Q: Which surface does this antibody Fv cover on its target, a FimD/PapC C-terminal domain-containing protein from Enterobacter asburiae?

The target sequence is: MLVTLKRPNCLPVPFGAIATSSDPVMSGIVDETGTVYLAGIGETAQISVKWGNGTGQQCRASITQQSANQTESPNGIRSVSELCQQD

The starting antibody is: VH: QVQLQQSGPELVRPGVSVKISCKGSGYTFTDHDMHWVKQSHAESLEWIGVIDPEMGLINYNQKFKDKATMTVDISSSTAYLELARLTSEDSAIYYCARDARNRQYLEYWGQGTLVTVSS VL: DIVMTQTPKFLLVSAGDKVTITCKASQSIMSIVTWYQQKPGQSPKLLIYYASNRAAGVPDRFTGSGYGTDFTFTISTVQAEDLAVYFCQQLYDAPATFGGGTKVEIK

Backbone model:
């Protein structure tokens, strides 16, 4: 799944941030568009994103069945845009 | 081809509000965020804020939080900037600018709207 | 807010000269710096994004470099049509902020 991550301040998650899922455990690097590829994640997942050790340098996103802007590529790869909430 | 067409110049008295439009064409309006920038003179650019027409997210520069209101009309592919209770300090050129789809830079700019506040 | 300190404020040069403009960010912004050109009576125009990438149609004489806090914009051989105000900008974090601009004039 391709996941595009946006922060509540209307900015994308920073280029080079590390995104991880917990079930299944997958990781990827956020590209210059705020997008990360996470293989094998299902219709619901929890994603932790980190680009530093400070509280303002991490966020969490949830993929749900209600994601309204999901698209599917010709290869069956789904794309979704999600809000990444800061702690 | 991408175009951002802004509404024409405004000459107004102090205390009035104005609403500036920015019509986007040549792209999918909801795929890109719209930014607004104030230019009060040749060497002074100030960011007003950004609005995401897809997710409904808005971020105002704190300096403009009580002055500016940004909205969009997706059906007409038009962004709006409303400036409240104008003073002479609000006299400036106001630009809309479209970002490059979450890439954190302003790729296309409107022609600018001159707002002149005169007593 | 991230402060972008742009120098110099003004340059008077001859055609064929090299122009160098610098921006210093008050904190690391990685490579998330953008350079714009604004010719008299025109809107700003994107020249360089992500510190070093030229936008489509931008001539090779315009280059940028830097990472972290210190960024450089260069016109290798300035031409008469390069008369403009040049701005750096960060949008690494909100609010986006601009440098104070550099007016380039050709004698």
């Amino acid at each position: 799944m391709l996941v595009t991550l946006k922060r509540p301040n209307c900015l994308p998650v920073p280029f080079g941030a590390i995104a991880t899922s917990s079930d299944p455990v997958m990781s990827g690097i956020v590209d210059e568009t705020g997008t990360v590829y996470l293989a094998g994640i299902g219709e619901t997942a929890q994603i932790s994103v980190k680009w530093g050790n400070g509280t303002g340098q991490q966020c969490r996103a949830s993929i749900t069945q209600q994601s309204a802007n999901q698209t599917e590529s010709p290869n069956g790869i789904r794309s979704v845009s999600e809000l990444c909430q800061q702690d | 081809q991408v175009q951002l067409q802004q509404s024409g110049p405004e000459l107004v008295r102090p205390g009035v509000s104005v609403k500036i439009s920015c019509k986007g064409s040549g792209y999918t309006f909801t795929d890109h965020d719209m930014h607004w920038v104030k230019q009060s003179h040749a060497e002074s650019l100030e960011w007003i804020g950004v609005i995401d027409p897809e997710m409904g997210l808005i971020n105002y520069n704190q300096k403009f939080k009580d002055k500016a209101t940004m909205t969009v009309d997706i059906s007409s592919s038009t962004a709006y900037l409303e400036l409240a209770r104008l003073t002479s300090e609000d006299s400036a050129i106001y630009y809309c600018a479209r970002d490059a789809r979450n890439r954190q830079y302003l790729e296309y700019w409107g022609q600018g709207t001159l707002v002149t506040v005169s007593s | 807010d991230i402060v972008m300190t742009q120098t110099p404020k003004f340059l008077l040069v001859s055609a064929g000269d090299k122009v160098t403009i610098t921006c210093k960010a008050s904190q690391s912004i990685m490579s998330i710096v953008t350079w714009y050109q604004q010719k008299p009576g025109q809107s700003p125009k994107l020249l360089i994004y992500y510190a070093s990438n030229r936008a489509a149609g931008v001539p090779d004489r315009f280059t940028g470099s830097g990472y972290g806090t210190d960024f450089t914009f260069t016109i290798s051989t300035v031409q008469a049509e390069d008369l403009a105000v040049y701005f750096c900008q960060q949008l690494y974090d909100a609010p986006a902020t601009f440098g104070g601009g550099t007016k380039v004039e050709i004698k």

A: It covers a patch of loops and strands running from K6 through N9, C10, L11 and P12 to F15, along with E32, T33, N69 and S81 to L83. Antibody residues carry HC or LC for heavy or light chain, and unprefixed residues are the target's. Numbering is sequential along each chain. All structures and binding effects here are computed, and confirming them would take experiments. Each variant is compared with the baseline, the best design so far.

Q: What happens with HC D33E/M55V and LC L91I?

A: Predicted affinity decreases. In the baseline, HC D33 forms a salt bridge with K6, HC M55 rests against K6, S81 and E82, and LC L91 meets L11. The variant has no reliable placement on the target, so the loss cannot be traced to any contact, and the mutations are dropped.

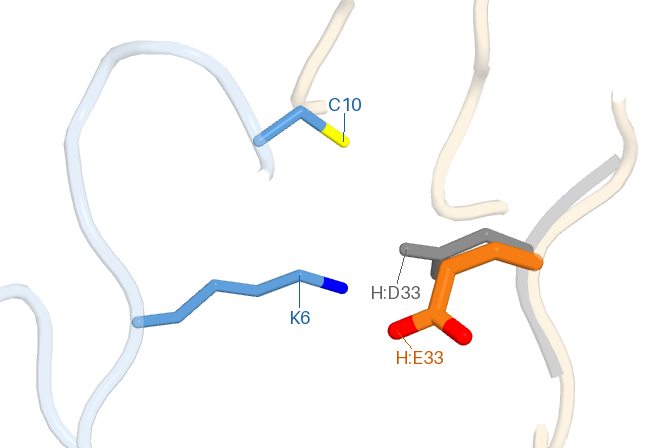
HC D33E near target K6 and C10, overlaid on the baseline pose, with the old side chain gray, the new one orange and target residues blue. Throughout, dashed lines are the polar contacts of just the one model drawn; the description keeps to bonds found in a majority of the models.

Q: What about HC R103P with LC L91H?

A: It ranks about the same, so the baseline stays. HC R103 lies against T33, whereas proline only grazes E32, and LC H91 gives up the L11 contact. LC Y50 loses its hydrogen bond to the E32 backbone while HC Q104 gains one to the C10 backbone, so gains and losses may cancel.

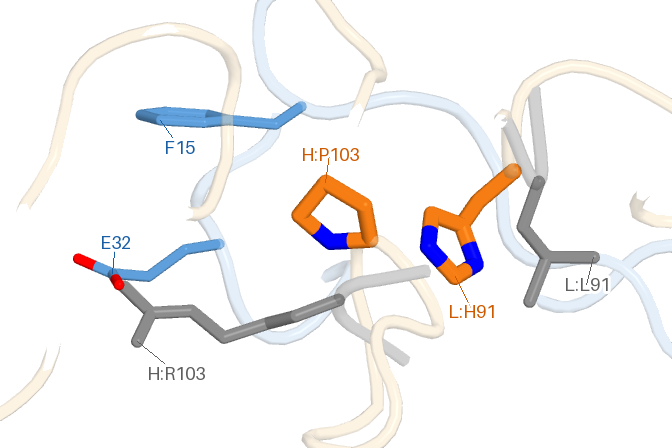
HC R103P and LC L91H near target F15 and E32, with the old binder overlaid on the new pose.

Q: And HC N102Q/R103M, both in CDR-H3?

A: Predicted affinity is essentially unchanged, and neither is kept. Glutamine sits on P12 as asparagine does, and methionine retains T33 while reaching E32. LC D93 gains a salt bridge to R7, and HC E54 loses its hydrogen bond to N69. A positive charge at HC 103 appears dispensable here.

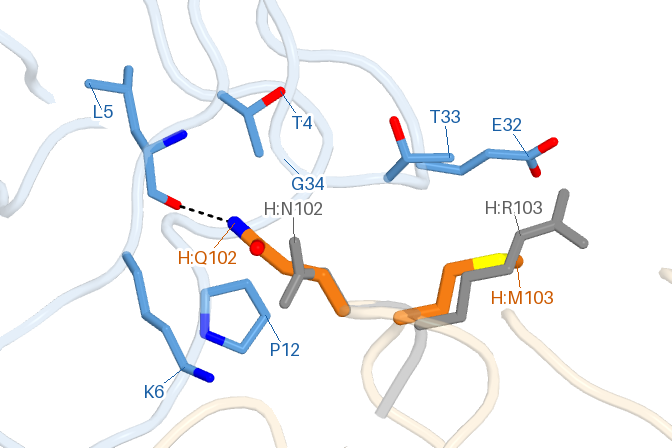
HC N102Q/R103M beside target P12, E32 and T33.

Q: How does HC D33N/E54K/Q104S fare?

A: The predicted effect is positive, and this becomes the baseline. HC N33 trades the K6 salt bridge for a hydrogen bond to the C10 backbone. HC K54 loses the N69 bond, and HC S104 only brushes P12. Elsewhere, HC M55 picks up L83, LC M30 reaches G16 and LC Y92 meets P14. Unlike aspartate, asparagine can donate a hydrogen bond, which may suit exposed backbone, but the credit cannot be assigned to one mutation.

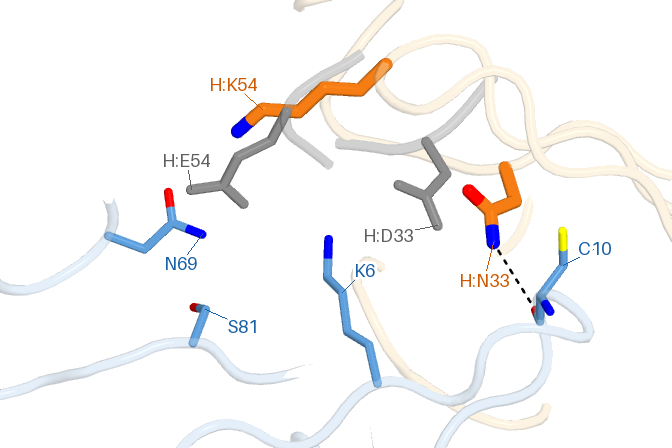
HC D33N/E54K with target K6, C10, N69 and S81.

Q: From there, what does HC N33M/M55W with LC I32W do?

A: It ranks lower and is set aside. HC M33 touches C10 but lacks the backbone hydrogen bond. HC W55 spreads from L83 onto S81 and E82, while LC W32 keeps P14 and exchanges F15 for P12. LC Y50 also loses its bond to E32. The added bulk may not repay the lost polar contacts.

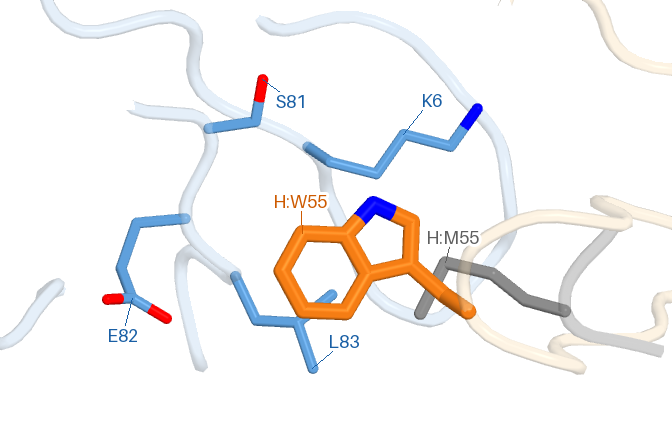
HC M55W with target K6, S81, E82 and L83.

Q: What comes of HC N102W/R103L with LC Y92L?

A: Predicted affinity is far lower. In the baseline, HC N102 hydrogen-bonds to the backbone of L5 and T33, HC R103 leans on T33, and LC Y92 lies against P14 and W51 while bonding to Q57. Hydrophobic replacements plausibly disrupt those bonds, though the variant's pose is too uncertain to tell.

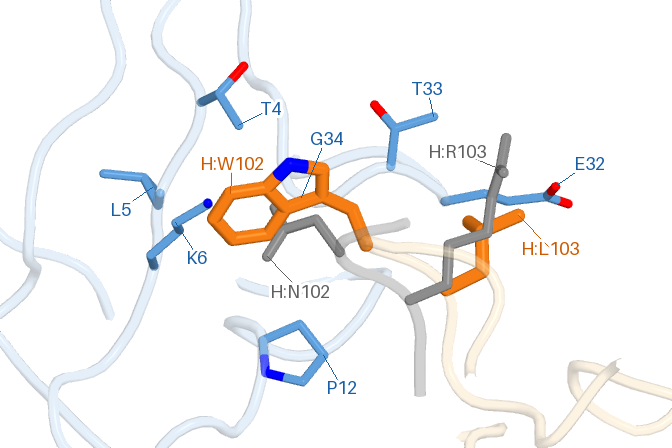
HC N102W/R103L overlaid on the baseline pose, near target L5, P12, E32 and T33.

Q: And HC V50F/N59F/N102L?

A: By the model, it is much less likely to bind. HC V50 normally sits against C10, HC N59 bonds to the N9 backbone, and HC N102 bonds to L5 and T33. No dependable pose emerges. The rings may crowd the loop at N9 and C10, and leucine's side chain cannot hydrogen-bond, but neither cause is isolated.

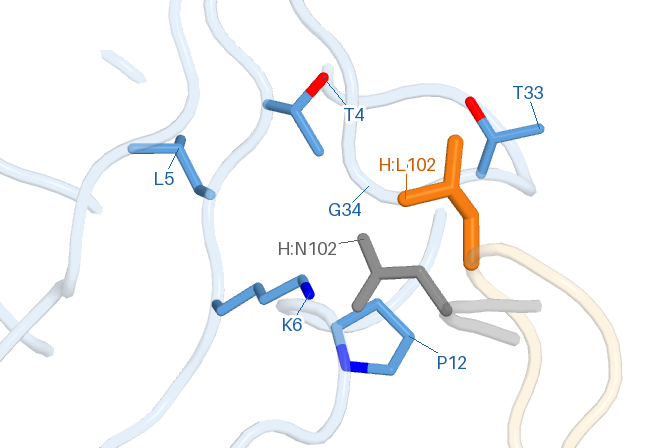
HC N102L among target T4, L5, P12 and T33.

Q: What does HC N59S do alone?

A: Predicted affinity increases, and the mutation is carried forward. Serine still touches N9 but drops the hydrogen bond to its backbone, and HC N102 loses its bond to L5. These contacts do not explain the gain. A smaller side chain may simply fit more easily beside this loop.

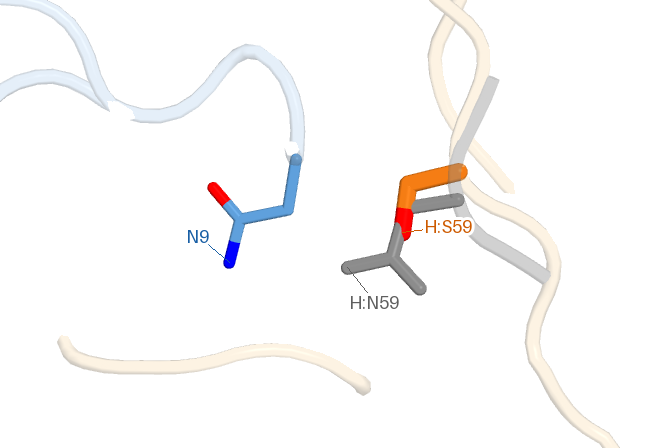
HC N59S beside target N9.

Q: How about HC L106I with LC A96G?

A: This ranks higher and becomes the baseline. Neither position has a stable contact with the target before or after. Around them, HC N102 settles against T33 and LC A94 against N9, while LC I32 leaves F15 and LC L91 leaves L11. The effect is probably indirect, perhaps through the shape of the CDR3 loops, since isoleucine branches nearer the backbone and glycine gives it more freedom.

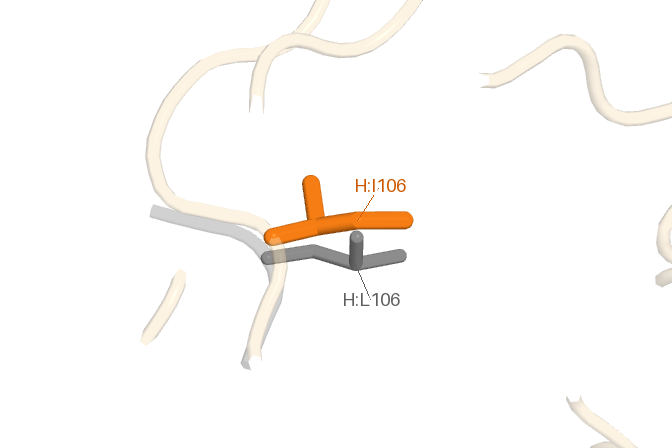
HC L106I, with no target residue near enough to be drawn.

Q: What is the effect of HC S59N/N102G/S104Q?

A: The predicted effect is negative, so the baseline holds. HC N59 still meets N9, and HC Q104 regains P12 and bonds to the F15 backbone. HC R103 even adds a salt bridge with E32. However, glycine at HC 102 only skims the surface where asparagine fits against T4 and T33. That loss, or undoing the favorable serine at HC 59, may outweigh the new contacts.

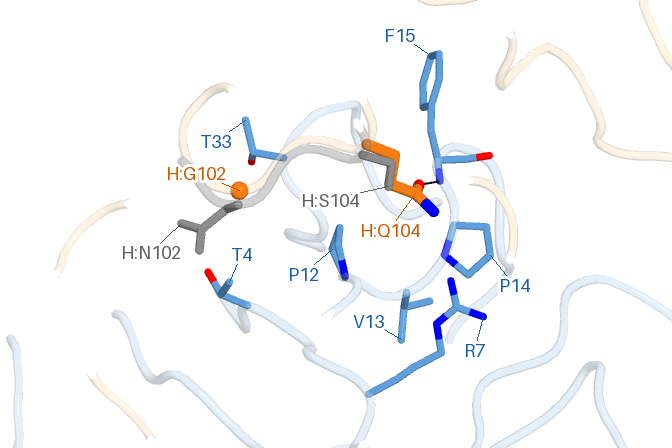
HC N102G/S104Q with target T4, P12, F15 and T33.

Q: And HC M34I with LC M30Y/Y92D?

A: Predicted affinity is lower. HC 34 stays out of contact, and LC Y30 swaps G16 for a hydrogen bond to Q57. LC D92 keeps its main-chain bond to R7 but loses tyrosine's packing against P14 and W51 and its bonds to W51 and Q57. LC Y50 lets go of E32, and the salt bridge from LC D93 to R7 disappears. A short, charged side chain seems a poor partner for proline and tryptophan rings.

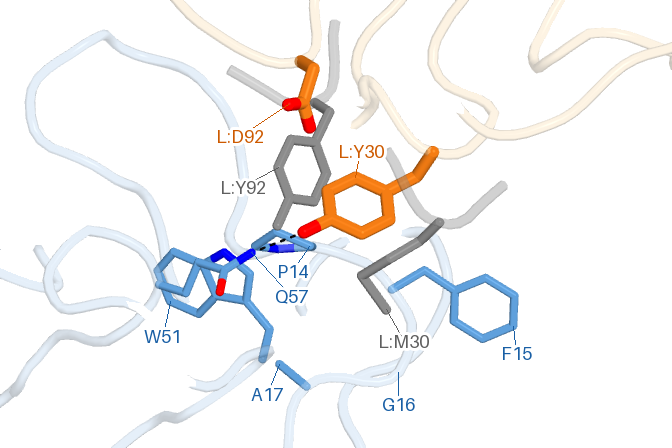
LC M30Y/Y92D with target P14, G16, W51 and Q57.

Q: Where does HC N33V with LC Y50E/A94H land?

A: It ranks far lower. In the baseline, HC N33 bonds to K6 and the C10 backbone, LC Y50 covers F15 and E32 and bonds to the E32 backbone, and LC A94 touches N9. The variant cannot be placed with confidence. Lost hydrogen bonds, repulsion between glutamate and E32, and crowding by histidine are all possible causes.

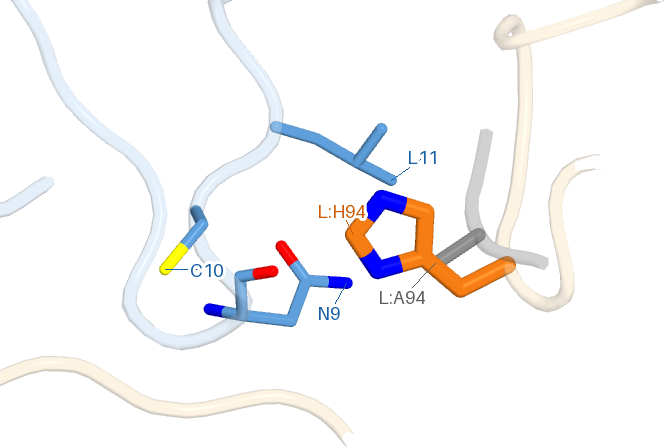
LC A94H near target N9, C10 and L11.

Q: What about HC L57R by itself?

A: Predicted affinity decreases sharply. Leucine rests on P8 in the baseline, and with arginine there is no trustworthy pose. This mutation alone is responsible, perhaps because a long, positive side chain fits badly on a nonpolar spot near K6 and R7.

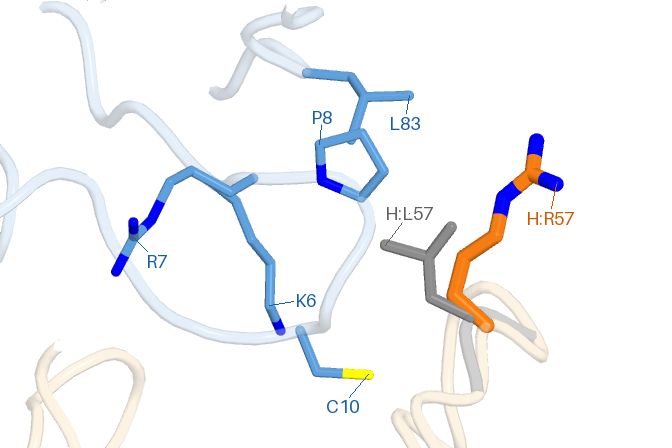
HC L57R overlaid on the baseline pose, near target K6, R7, P8, C10 and L83.

Q: And LC S31R?

A: The predicted effect is neutral, and serine stays. Arginine lies against F15, which serine hardly reaches. The extra contact may be offset by the cost of holding a flexible side chain still.

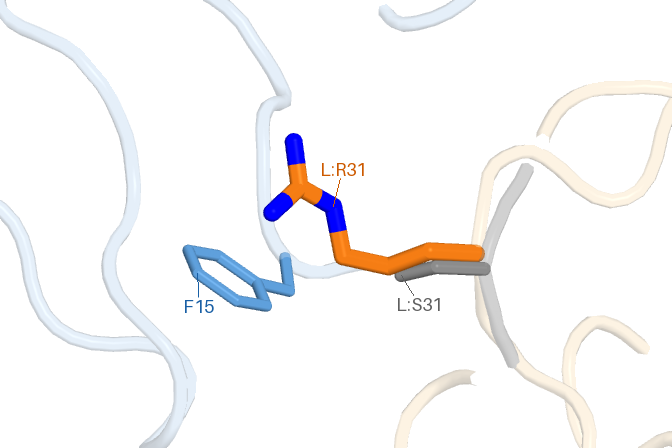
LC S31R beside target F15.

Q: How does HC N33L compare?

A: It is less likely to bind, by the model. Leucine touches C10 but cannot make asparagine's hydrogen bonds to K6 and the C10 backbone. HC M55 gains K6 and HC L57 gains C10, while HC N102 loses T4. Since leucine and asparagine are similar in size, the polar amide is probably what matters.

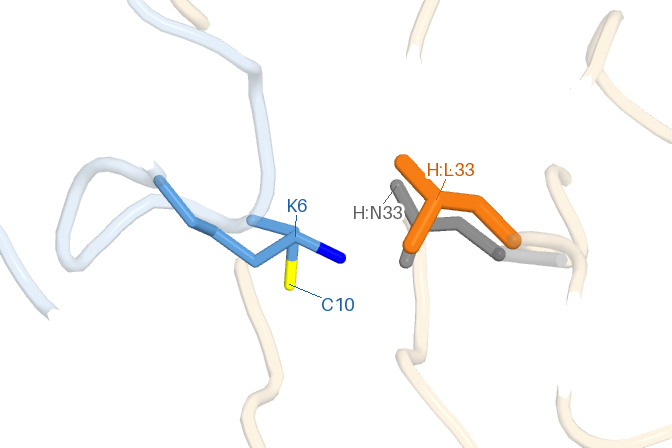
HC N33L with target K6 and C10.

Q: What follows from HC N102G with LC D93N/A94S?

A: The predicted effect is strongly negative. HC G102 again gives up the close fit against T4 and T33. LC N93 keeps the hydrogen bond to N9 but, being neutral, loses the salt bridge to R7. LC S94 meets N9 much as alanine does. The missing side chain and missing charge are the likeliest causes, though their shares are unknown.

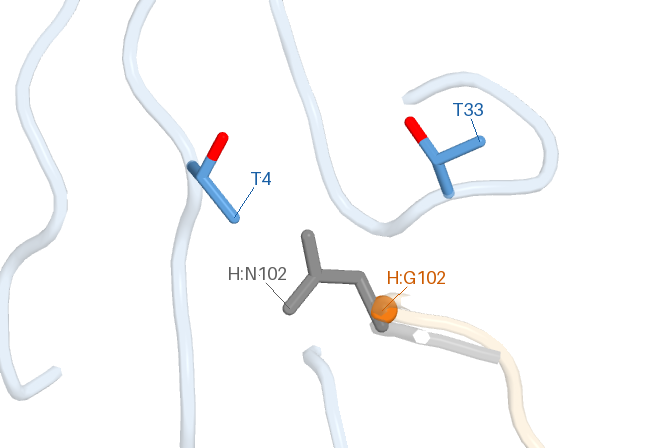
HC N102G beside target T4 and T33.

Q: And HC L57V?

A: It ranks lower, so leucine stays. Valine contacts C10 instead of P8, HC M55 loses L83, and LC I32 regains F15. Being hydrophobic is apparently not enough here, and leucine's reach and shape seem to count too.

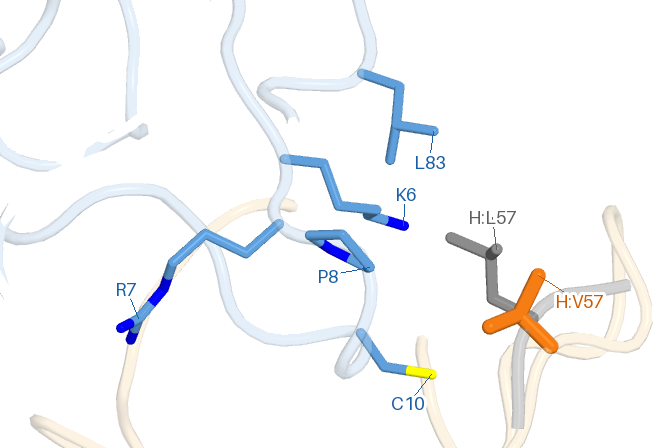
HC L57V with target P8, C10 and L83.

Q: Which design is best overall?

A: The one carrying HC D33N/E54K/N59S/Q104S/L106I and LC A96G. It ranks far higher than the start, and its interface is predicted with confidence.

Its sequence is: VH: QVQLQQSGPELVRPGVSVKISCKGSGYTFTDHNMHWVKQSHAESLEWIGVIDPKMGLISYNQKFKDKATMTVDISSSTAYLELARLTSEDSAIYYCARDARNRSYIEYWGQGTLVTVSS VL: DIVMTQTPKFLLVSAGDKVTITCKASQSIMSIVTWYQQKPGQSPKLLIYYASNRAAGVPDRFTGSGYGTDFTFTISTVQAEDLAVYFCQQLYDAPGTFGGGTKVEIK

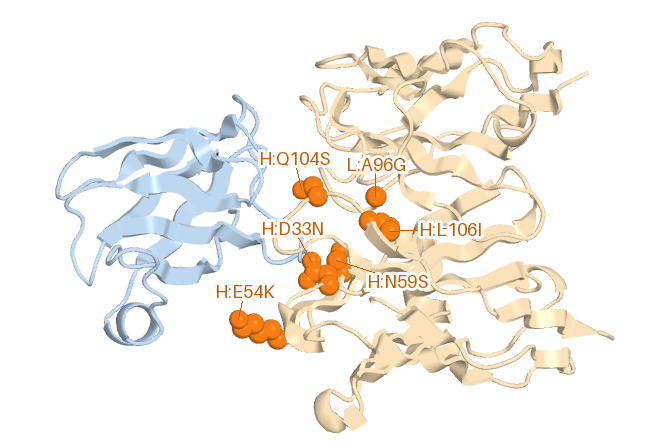
The whole final complex, with the target pale blue, the binder pale orange and side chains that differ from the start as orange spheres.

Q: So what does this target want from a binder?

A: The predictions favor polar partners for the stretch from K6 to C10, with well-sized nonpolar groups alongside. Single mutations give the clearest support to an amide at HC 33 for K6 and the C10 backbone, leucine at HC 57 against P8, and a small serine at HC 59 beside N9. HC D52 pairs with K6, HC V50 meets C10 and HC M55 covers L83, though no variant isolates their roles.

Evidence from combined mutations also favors asparagine at HC 102 against T4 and T33, tyrosine at LC 50 for F15 and E32, tyrosine at LC 92 for P14, W51 and Q57, and an acidic LC 93 for R7. HC 103 and LC 31 appear more tolerant.

The predictions disfavor hydrophobic residues at HC 33, arginine or valine at HC 57, and, less certainly, glycine or bulky hydrophobic residues at HC 102, large rings beside N9, and loss of either tyrosine at LC 50 or LC 92.